Designing a minibinder against a bacterial TIGR00725 family protein

Target, a bacterial TIGR00725 family protein: MTVQVAVCGPGECSDEDAAAARRVGELLAARGAVVICGGGGGVMTAVAAGARAAGGLVIGVWPGDSREGASPDLSATIVTGMGEARNAVIVRSADAVISVGGSWGTLSEVALAMRRGGIPVVALGGWRVVGAGGGDVPGVRHVATPEEAVAAALG

Starting binder: SLADDLAKFIEEQKQIYAAMMNFREDNFYVEGDLVRNKSDDTPATEADMAPFYDLVDESLRKLDAMLEKIRQ

Modelled complex:
């Protein structure tokens, strides 16, 4: 069964975060994983571009009523009309979750994955909350590079 | 009906996400890569985030309940 990796991140991001997301997409595609994302801009379109450049598949789970506005780099767009409720579909579909960069929206998606449990959750950069023991919150692995993120997500 | 239940589920998820965003706006800011408490500028802990995680858990519970209804 093909591994599906959800990649989350802000809809507007720095060039550095876009480059990291593009590299994550390239590496996931090279490993034969399908990328699942929200279908928008910023990190989402950067990871899609990277995966597509490496010949991979990218499925967008789009919040709107039509495909208008979705990233041009998606292999397919699932039009849900669910707004933010579609994040549950993204997380539930994933065998692993990678976030790139930080925003409150991205933090909430990471929390959904973490609290769901049972899959690797990896944060590449982004925002940190202190765990009860003084380190990172249990259930989220913080990494520094795209290569580390993909290795942690796929094992 | 199942359609009515799905519409209600979608609306409830939107309300939970709005509550998550309001909670963060009321209580936290970000400096560098670290979430911090507005009240005293200390790093936000898992305990400080408990209401946010409670909302996430509620979202997951409602998703599980909706999936169970679909299966029946």
């Amino acid at each position: 069964m093909t591994v599906q990796v959800a990649v989350c991140g802000p809809g507007e991001c720095s060039d550095e975060d876009a480059a990291a997301a593009r590299r994550v997409g390239e590496l996931l595609a090279a490993r034969g994983a399908v990328v699942i994302c929200g279908g928008g801009g910023g990190v989402m379109t950067a990871v899609a571009a990277g995966a597509r450049a490496a010949g991979g598949l990218v499925i967008g789970v789009w919040p709107g009523d039509s495909r208008e506005g979705a990233s041009p780099d998606l292999s397919a767009t699932i039009v849900t009309g669910m707004g933010e409720a579609r994040n549950a579909v993204i997380v539930r579909s994933a065998d692993a979750v990678i976030s790139v960069g930080g925003s409150w929206g991205t933090l909430s998606e990471v929390a959904l994955a973490m609290r769901r449990g049972g899959i690797p959750v990896v944060a590449l950069g982004g925002w940190r909350v202190v765990g009860a023991g003084g380190g990172d919150v249990p259930g989220v692995r913080h990494v520094a590079t795209p290569e580390e993120a993909v290795a942690a997500a796929l094992g | 009906s199942l359609a009515d239940d799905l519409a209600k589920f979608i609306e409830e998820q939107k309300q939970i996400y709005a509550a998550m965003m309001n909670f963060r706006e009321d209580n936290f800011y970000v400096e560098g890569d670290l979430v911090r408490n507005k009240s005293d500028d200390t790093p936000a802990t898992e305990a400080d985030m408990a209401p946010f995680y409670d909302l996430v858990d509620e979202s997951l519970r409602k998703l599980d309940a909706m999936l169970e209804k679909i299966r029946q």

All structures and outcomes here are computed predictions, and none has been tested by experiment.

1. With p.Asp57Glu + p.Leu60Phe, this binder is predicted to grip the target worse than the start, which remains the running best. On binder helix 2, Asp57 forms a salt bridge with target Arg115, and Leu60 rests against target Leu112, Arg115 and Arg116. The variant cannot be placed reliably. Larger side chains may crowd this patch, but neither edit is isolated.

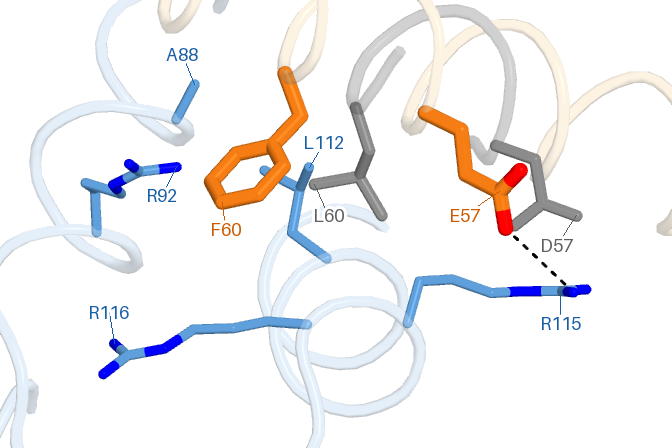
The edits p.Asp57Glu + p.Leu60Phe, old side chains gray and new ones orange, with target Leu112, Arg115 and Arg116 in blue. Throughout, dashed lines are the polar contacts of just the one model drawn; only those that persist from model to model count as bonds in the text.

2. The binder edit p.Glu46Ile, compared with the running best, produces looser predicted binding. Binder Glu46, on helix 2, makes a backbone hydrogen bond with target Val130. Isoleucine could offer the same bond, but its branched, nonpolar side chain may suit the site poorly. Without a dependable model of the complex, this is only an inference.

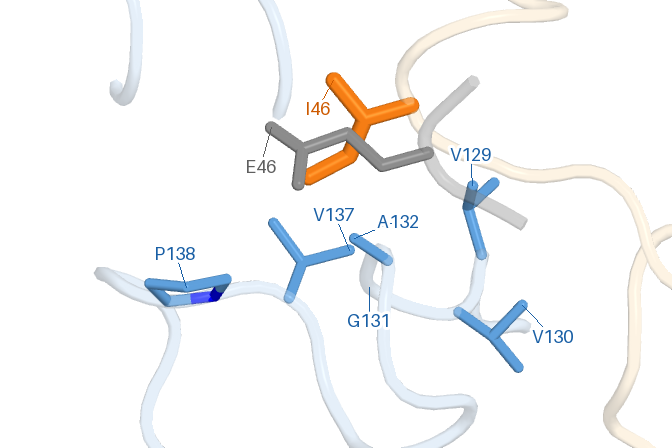
The edit p.Glu46Ile, with target Val130, Gly131, Ala132 and Val137.

3. Predicted binding with p.Val56Trp worsens. Binder Val56, on helix 2, nestles among target Ala111, Leu112 and Arg115. The new contacts are uncertain, but an indole ring is probably too large for the space valine fills.

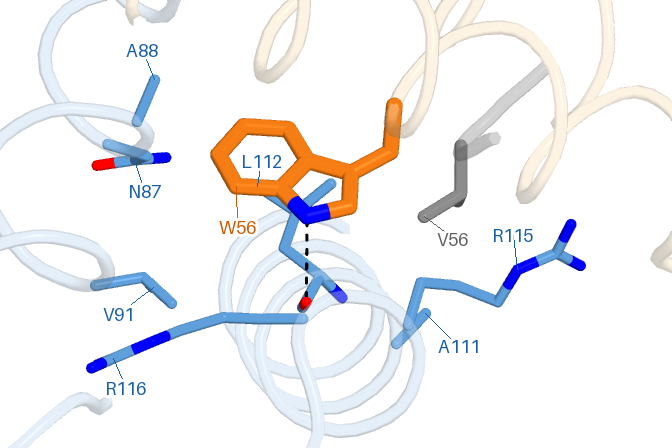
The edit p.Val56Trp, with target Ala111, Leu112 and Arg115.

4. With p.Tyr17Trp + p.Phe28Tyr, this binder is expected to grip the target better, and it becomes the running best. On binder helix 1, Tyr17 touches only target Glu84, whereas Trp17 also reaches Ala85, Asn87, Ser108 and Leu112. On binder strand 1, either ring at position 28 lies against target Trp104. Binder Lys14 also gains a hydrogen bond to the backbone of target Gly81. The broader indole is a plausible contributor, though the edits are not separated.

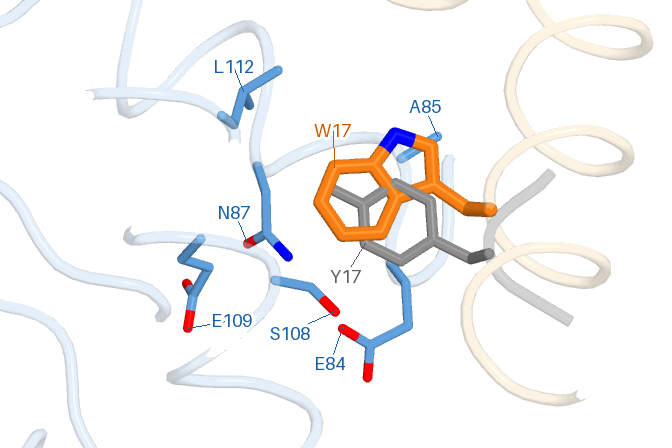
The edit p.Tyr17Trp, with target Glu84, Ala85, Asn87, Ser108 and Leu112.

5. Making p.Glu25Arg + p.Asp33His + p.Leu34Phe + p.Phe52Leu in the binder produces far looser predicted binding than the running best. Beforehand, binder Glu25 touches target Trp104, binder Asp33 and Leu34 engage target Arg128, and binder Phe52 covers target Ser108 and Ala111. No trustworthy arrangement emerges afterward, so the loss cannot be assigned to any one change of charge or shape.

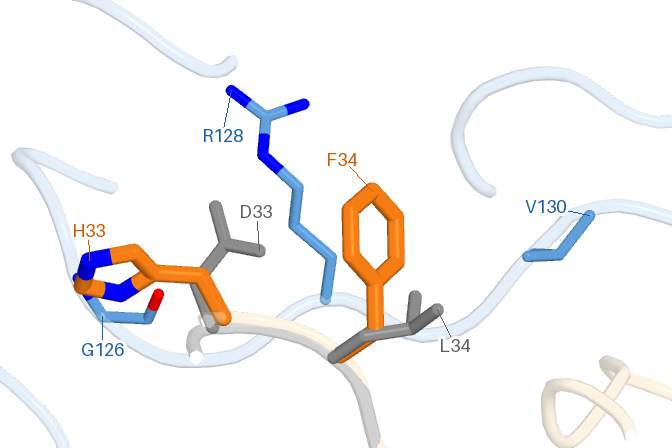
The edits p.Asp33His + p.Leu34Phe, with target Gly126, Arg128 and Val130.

6. Predicted binding with p.Asp64Glu holds, and the running best is unchanged. In that design, binder Asp64 on helix 2 has no consistent partner, while the longer glutamate reaches target Arg92 to form a salt bridge. The cost of shedding water and ordering flexible side chains may cancel the attraction.

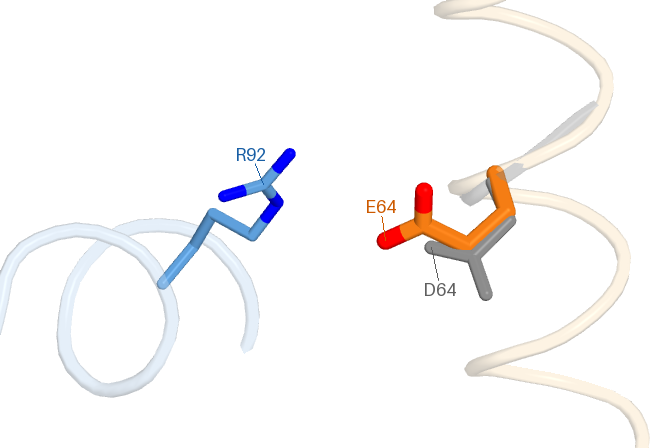
The edit p.Asp64Glu, with target Arg92.

7. With p.Val30Phe, this binder is predicted to grip the target far worse. Val30, on binder strand 1, sits against target Trp104 and Trp127. Phenylalanine keeps both and adds target Leu107, but binder Glu25, Asp33 and Glu46 lose their packing against target Trp104, Arg128 and Val137, respectively. The ring may wedge the surrounding surfaces apart.

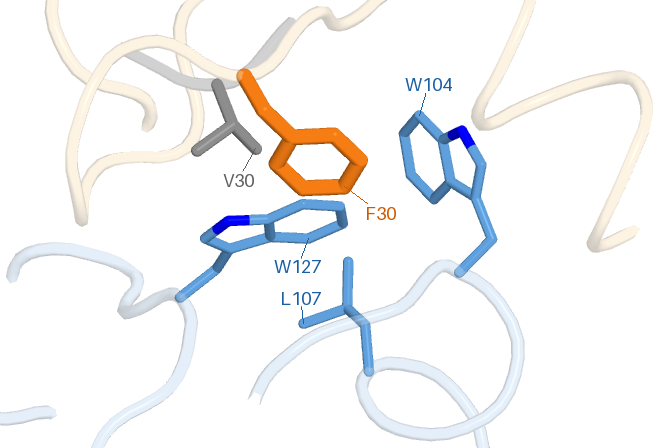
The edit p.Val30Phe, with target Trp104, Leu107 and Trp127.

8. The binder edit p.Phe52Asp, compared with the running best, produces looser computed binding. The ring on binder helix 2 covers target Ser108 and Ala111, whereas aspartate only grazes Ala111. A short, charged side chain probably leaves this patch underfilled, despite contacts gained elsewhere.

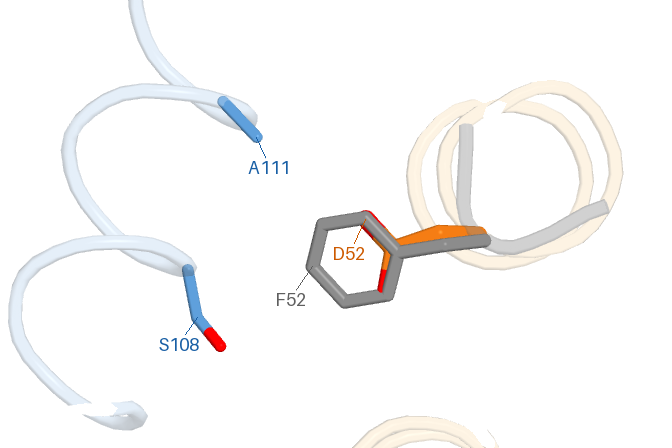
The edit p.Phe52Asp, with target Ser108 and Ala111.

9. Modelled binding with p.Trp17Lys worsens. Binder Lys17 forms a salt bridge with target Glu84 but gives up the indole's contacts with target Ala85, Asn87, Ser108 and Leu112. Binder Lys14 also lets go of target Gly81 and Met82. Broad coverage seems worth more here than a charge pair.

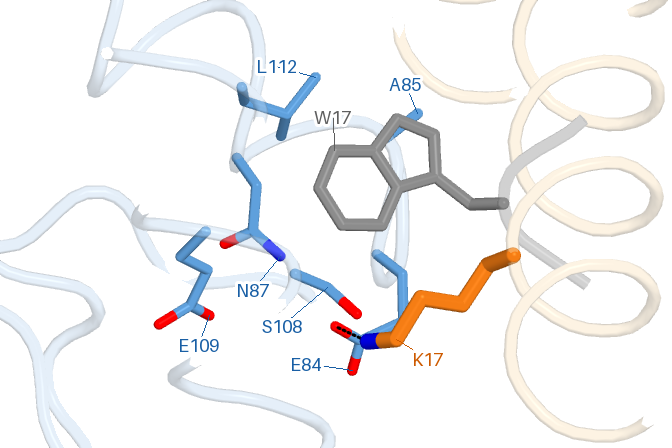
The edit p.Trp17Lys, with target Glu84, Ala85, Asn87, Ser108 and Leu112.

10. With p.Arg24Gln + p.Glu25Gly + p.Asp33Thr + p.Ala44Arg, this binder is predicted to grip the target about the same, and the edits are not kept. On binder helix 1, Gln24 preserves arginine's hydrogen bonds to target Trp104 and Ser108, while Gly25 scarcely reaches that tryptophan. In the binder's loops, Thr33 loses the salt bridge and packing with target Arg128 but keeps the backbone bond, and Arg44 adds contact with target Val129. These changes may be minor or may offset one another.

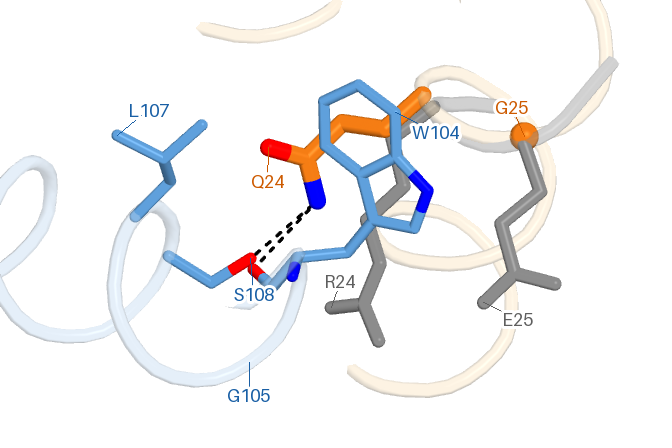
The edits p.Arg24Gln + p.Glu25Gly, with target Trp104, Gly105, Leu107 and Ser108.

11. The binder edit p.Val35Glu, compared with the running best, produces far looser predicted binding. Val35, on binder strand 2, pairs its backbone with target Arg128 and lies against that residue and target Val129. The variant's position is unresolved, but burying a carboxylate beside nonpolar groups would likely be costly.

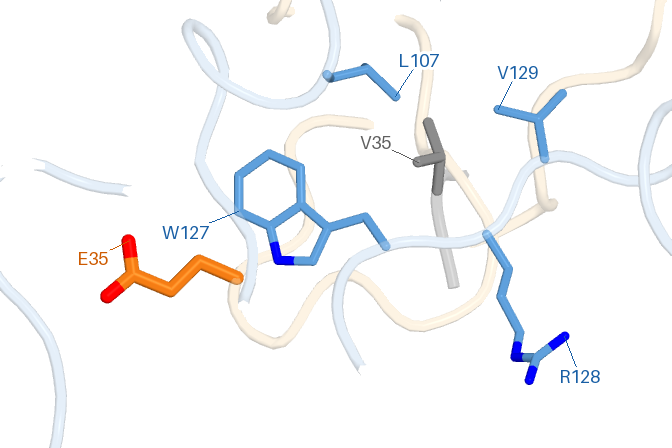
The p.Val35Glu variant laid onto the earlier design's pose, with target Leu107, Trp127, Arg128 and Val129.

12. Predicted binding with p.Arg24Glu improves greatly, giving a new running best. Binder Glu24 still touches target Trp104 and hydrogen-bonds to target Ser108, but loses arginine's bond to the Trp104 backbone. Binder Ile10 and Met20 gain contact with target Met82 and Ser108, respectively, and binder Trp17 trades target Leu112 for Glu109. These shifts do not readily explain so large a gain. Nor is removing arginine clearly enough, since glutamine, among other edits, brings no gain in design 10.

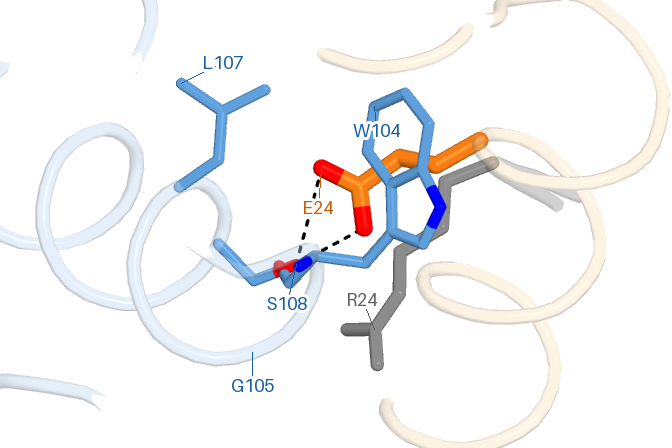
The edit p.Arg24Glu, with target Trp104, Gly105, Leu107 and Ser108.

13. With p.Phe52Trp, this binder is expected to grip the target worse. The larger ring keeps target Ser108 and Ala111 and adds Leu107. However, binder Trp17, Met20 and Met21 lose contact with target Glu109, Ser108 and Trp104, respectively. In this setting, extra bulk on binder helix 2 may unseat helix 1.

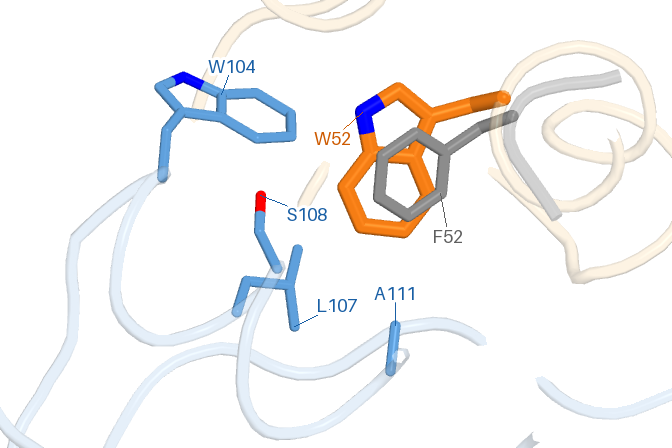
The edit p.Phe52Trp, with target Trp104, Leu107, Ser108 and Ala111.

14. The binder edit p.Glu24Leu, compared with the running best, produces tighter predicted binding and is carried forward. Leucine gives up the hydrogen bond to target Ser108, stays against target Trp104 and reaches target Leu107. With arginine, glutamine and glutamate as comparisons, this suggests that the site needs neither a charge nor that bond, and welcomes a compact nonpolar group.

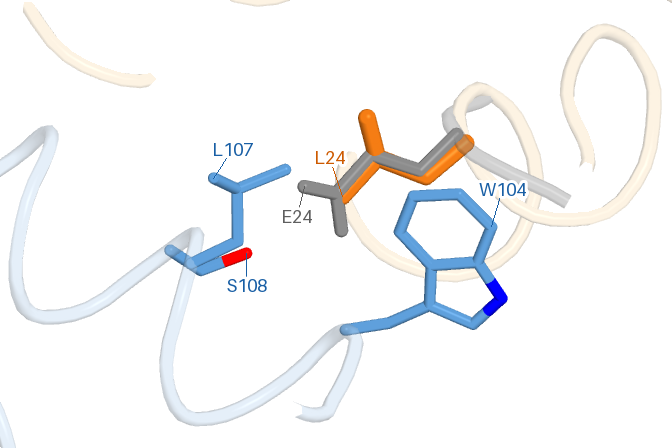
The edit p.Glu24Leu, with target Trp104, Leu107 and Ser108.

15. Computed binding with p.Gln13Ile + p.Ala44Leu + p.Phe52Tyr + p.Ser59Leu worsens. Each new side chain makes fuller contact: binder Ile13 with target Met82 and Ala85, Leu44 with target Val129, Tyr52 with target Leu107 and, by hydrogen bond, Ser108, and Leu59 with target Ala88 and Leu112. Meanwhile, binder Asp33 and Val35 lose packing against target Arg128, which may offset these gains. No single edit can be blamed.

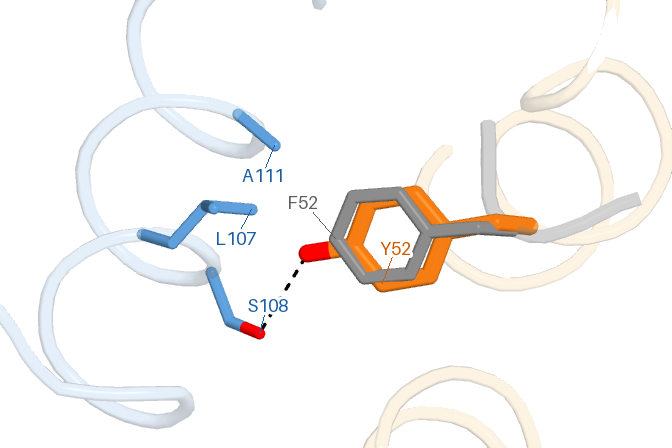
The edit p.Phe52Tyr, with target Leu107, Ser108 and Ala111.

16. With p.Gln13Met + p.Phe52Trp + p.Val56Ile + p.Leu60Asn, this binder is predicted to grip the target better, and it becomes the running best. On binder helix 1, Met13 meets target Met82, where glutamine only brushes target Ala85 and Ala88. Binder Trp52 adds target Leu107, and binder Ile56 adds target Ser108. Binder Asn60 exchanges much of leucine's packing for hydrogen bonds to target Arg116 and the backbone of target Leu112. Since Trp52 alone is unfavorable in design 13, either its new surroundings accommodate it or the other edits outweigh its cost.

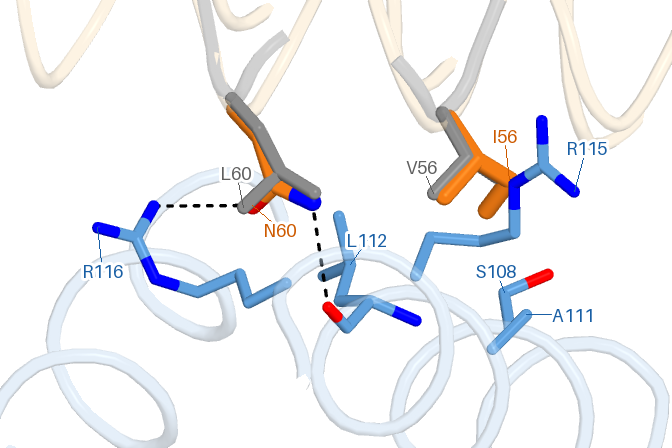
The edits p.Val56Ile + p.Leu60Asn, with target Ser108, Ala111, Leu112, Arg115 and Arg116.

17. Making p.Ile10Lys + p.Asp33Gly in the binder produces predicted binding roughly equivalent to the running best, which stays in place. On binder helix 1, Lys10 keeps the contact with target Met82 and adds a hydrogen bond to the backbone of target Thr80. Binder Gly33 retains only the backbone bond to target Arg128. As in design 10, the salt bridge looks dispensable, though compensation is possible.

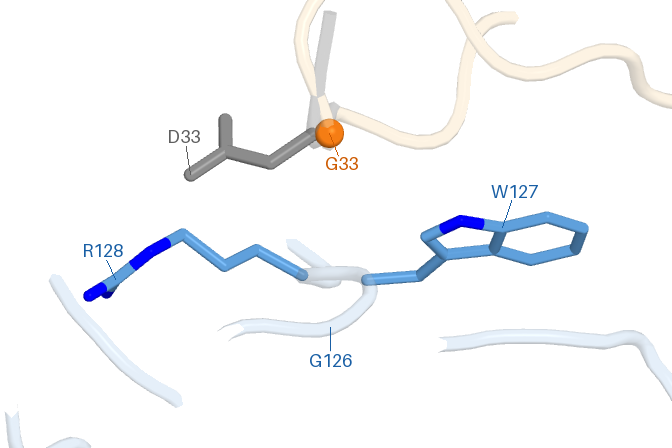
The edit p.Asp33Gly, with target Gly126, Trp127 and Arg128.

18. Predicted binding with p.Lys14Ile + p.Glu46Gln + p.Met49Trp + p.Asp57Gln worsens sharply. Binder Ile14 loses the hydrogen bond to target Gly81. Binder Gln46 keeps its backbone bond to target Val130 but releases target Gly131, Ala132 and Val137, and binder Gln57 cannot form the salt bridge with target Arg115. Binder Trp49, on helix 2, adds target Leu107. The lost polar interactions may together outweigh that packing, but the individual costs are unknown.

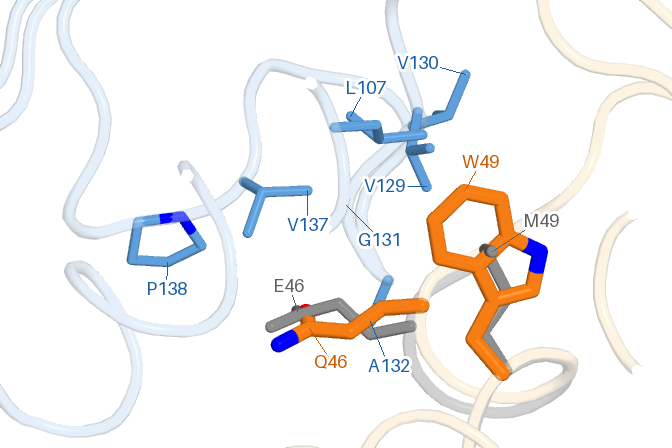
The edits p.Glu46Gln + p.Met49Trp, with target Leu107, Val129, Val130, Ala132 and Val137.

The overall best is design 16, which has a confidently modelled interface and is predicted to bind far better than the start. It carries p.Gln13Met + p.Tyr17Trp + p.Arg24Leu + p.Phe28Tyr + p.Phe52Trp + p.Val56Ile + p.Leu60Asn.

Final binder: SLADDLAKFIEEMKQIWAAMMNFLEDNYYVEGDLVRNKSDDTPATEADMAPWYDLIDESNRKLDAMLEKIRQ

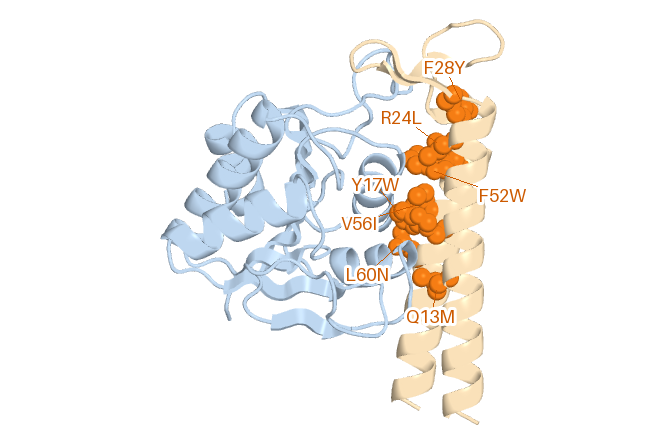
The whole final complex, with the target pale blue, the binder pale orange and side chains that differ from the start as orange spheres.

On binder helix 1, the predictions favor a broad aromatic at position 17, spanning target Glu84 to Ser108, and leucine at 24, against target Trp104. Glutamate is the next choice at 24, well ahead of arginine. Along target Trp127 to Val130, they favor small nonpolar side chains at binder positions 30 and 35, glutamate at 46, and retained backbone hydrogen bonds from 33, 35, 44 and 46. The side chain at binder position 33 appears less important.

On binder helix 2, the favored combination is an aromatic at 52, a modest branched side chain at 56, aspartate at 57 facing target Arg115, and asparagine at 60 facing target Arg116. Binder Met13, Trp52, Ile56 and Asn60 are supported only as a set. The predictions argue against large rings at binder positions 30 and 56, acids at 35 and 52, and lysine at 17. They also caution against judging an edit by its new contacts without checking what the rest of the interface loses.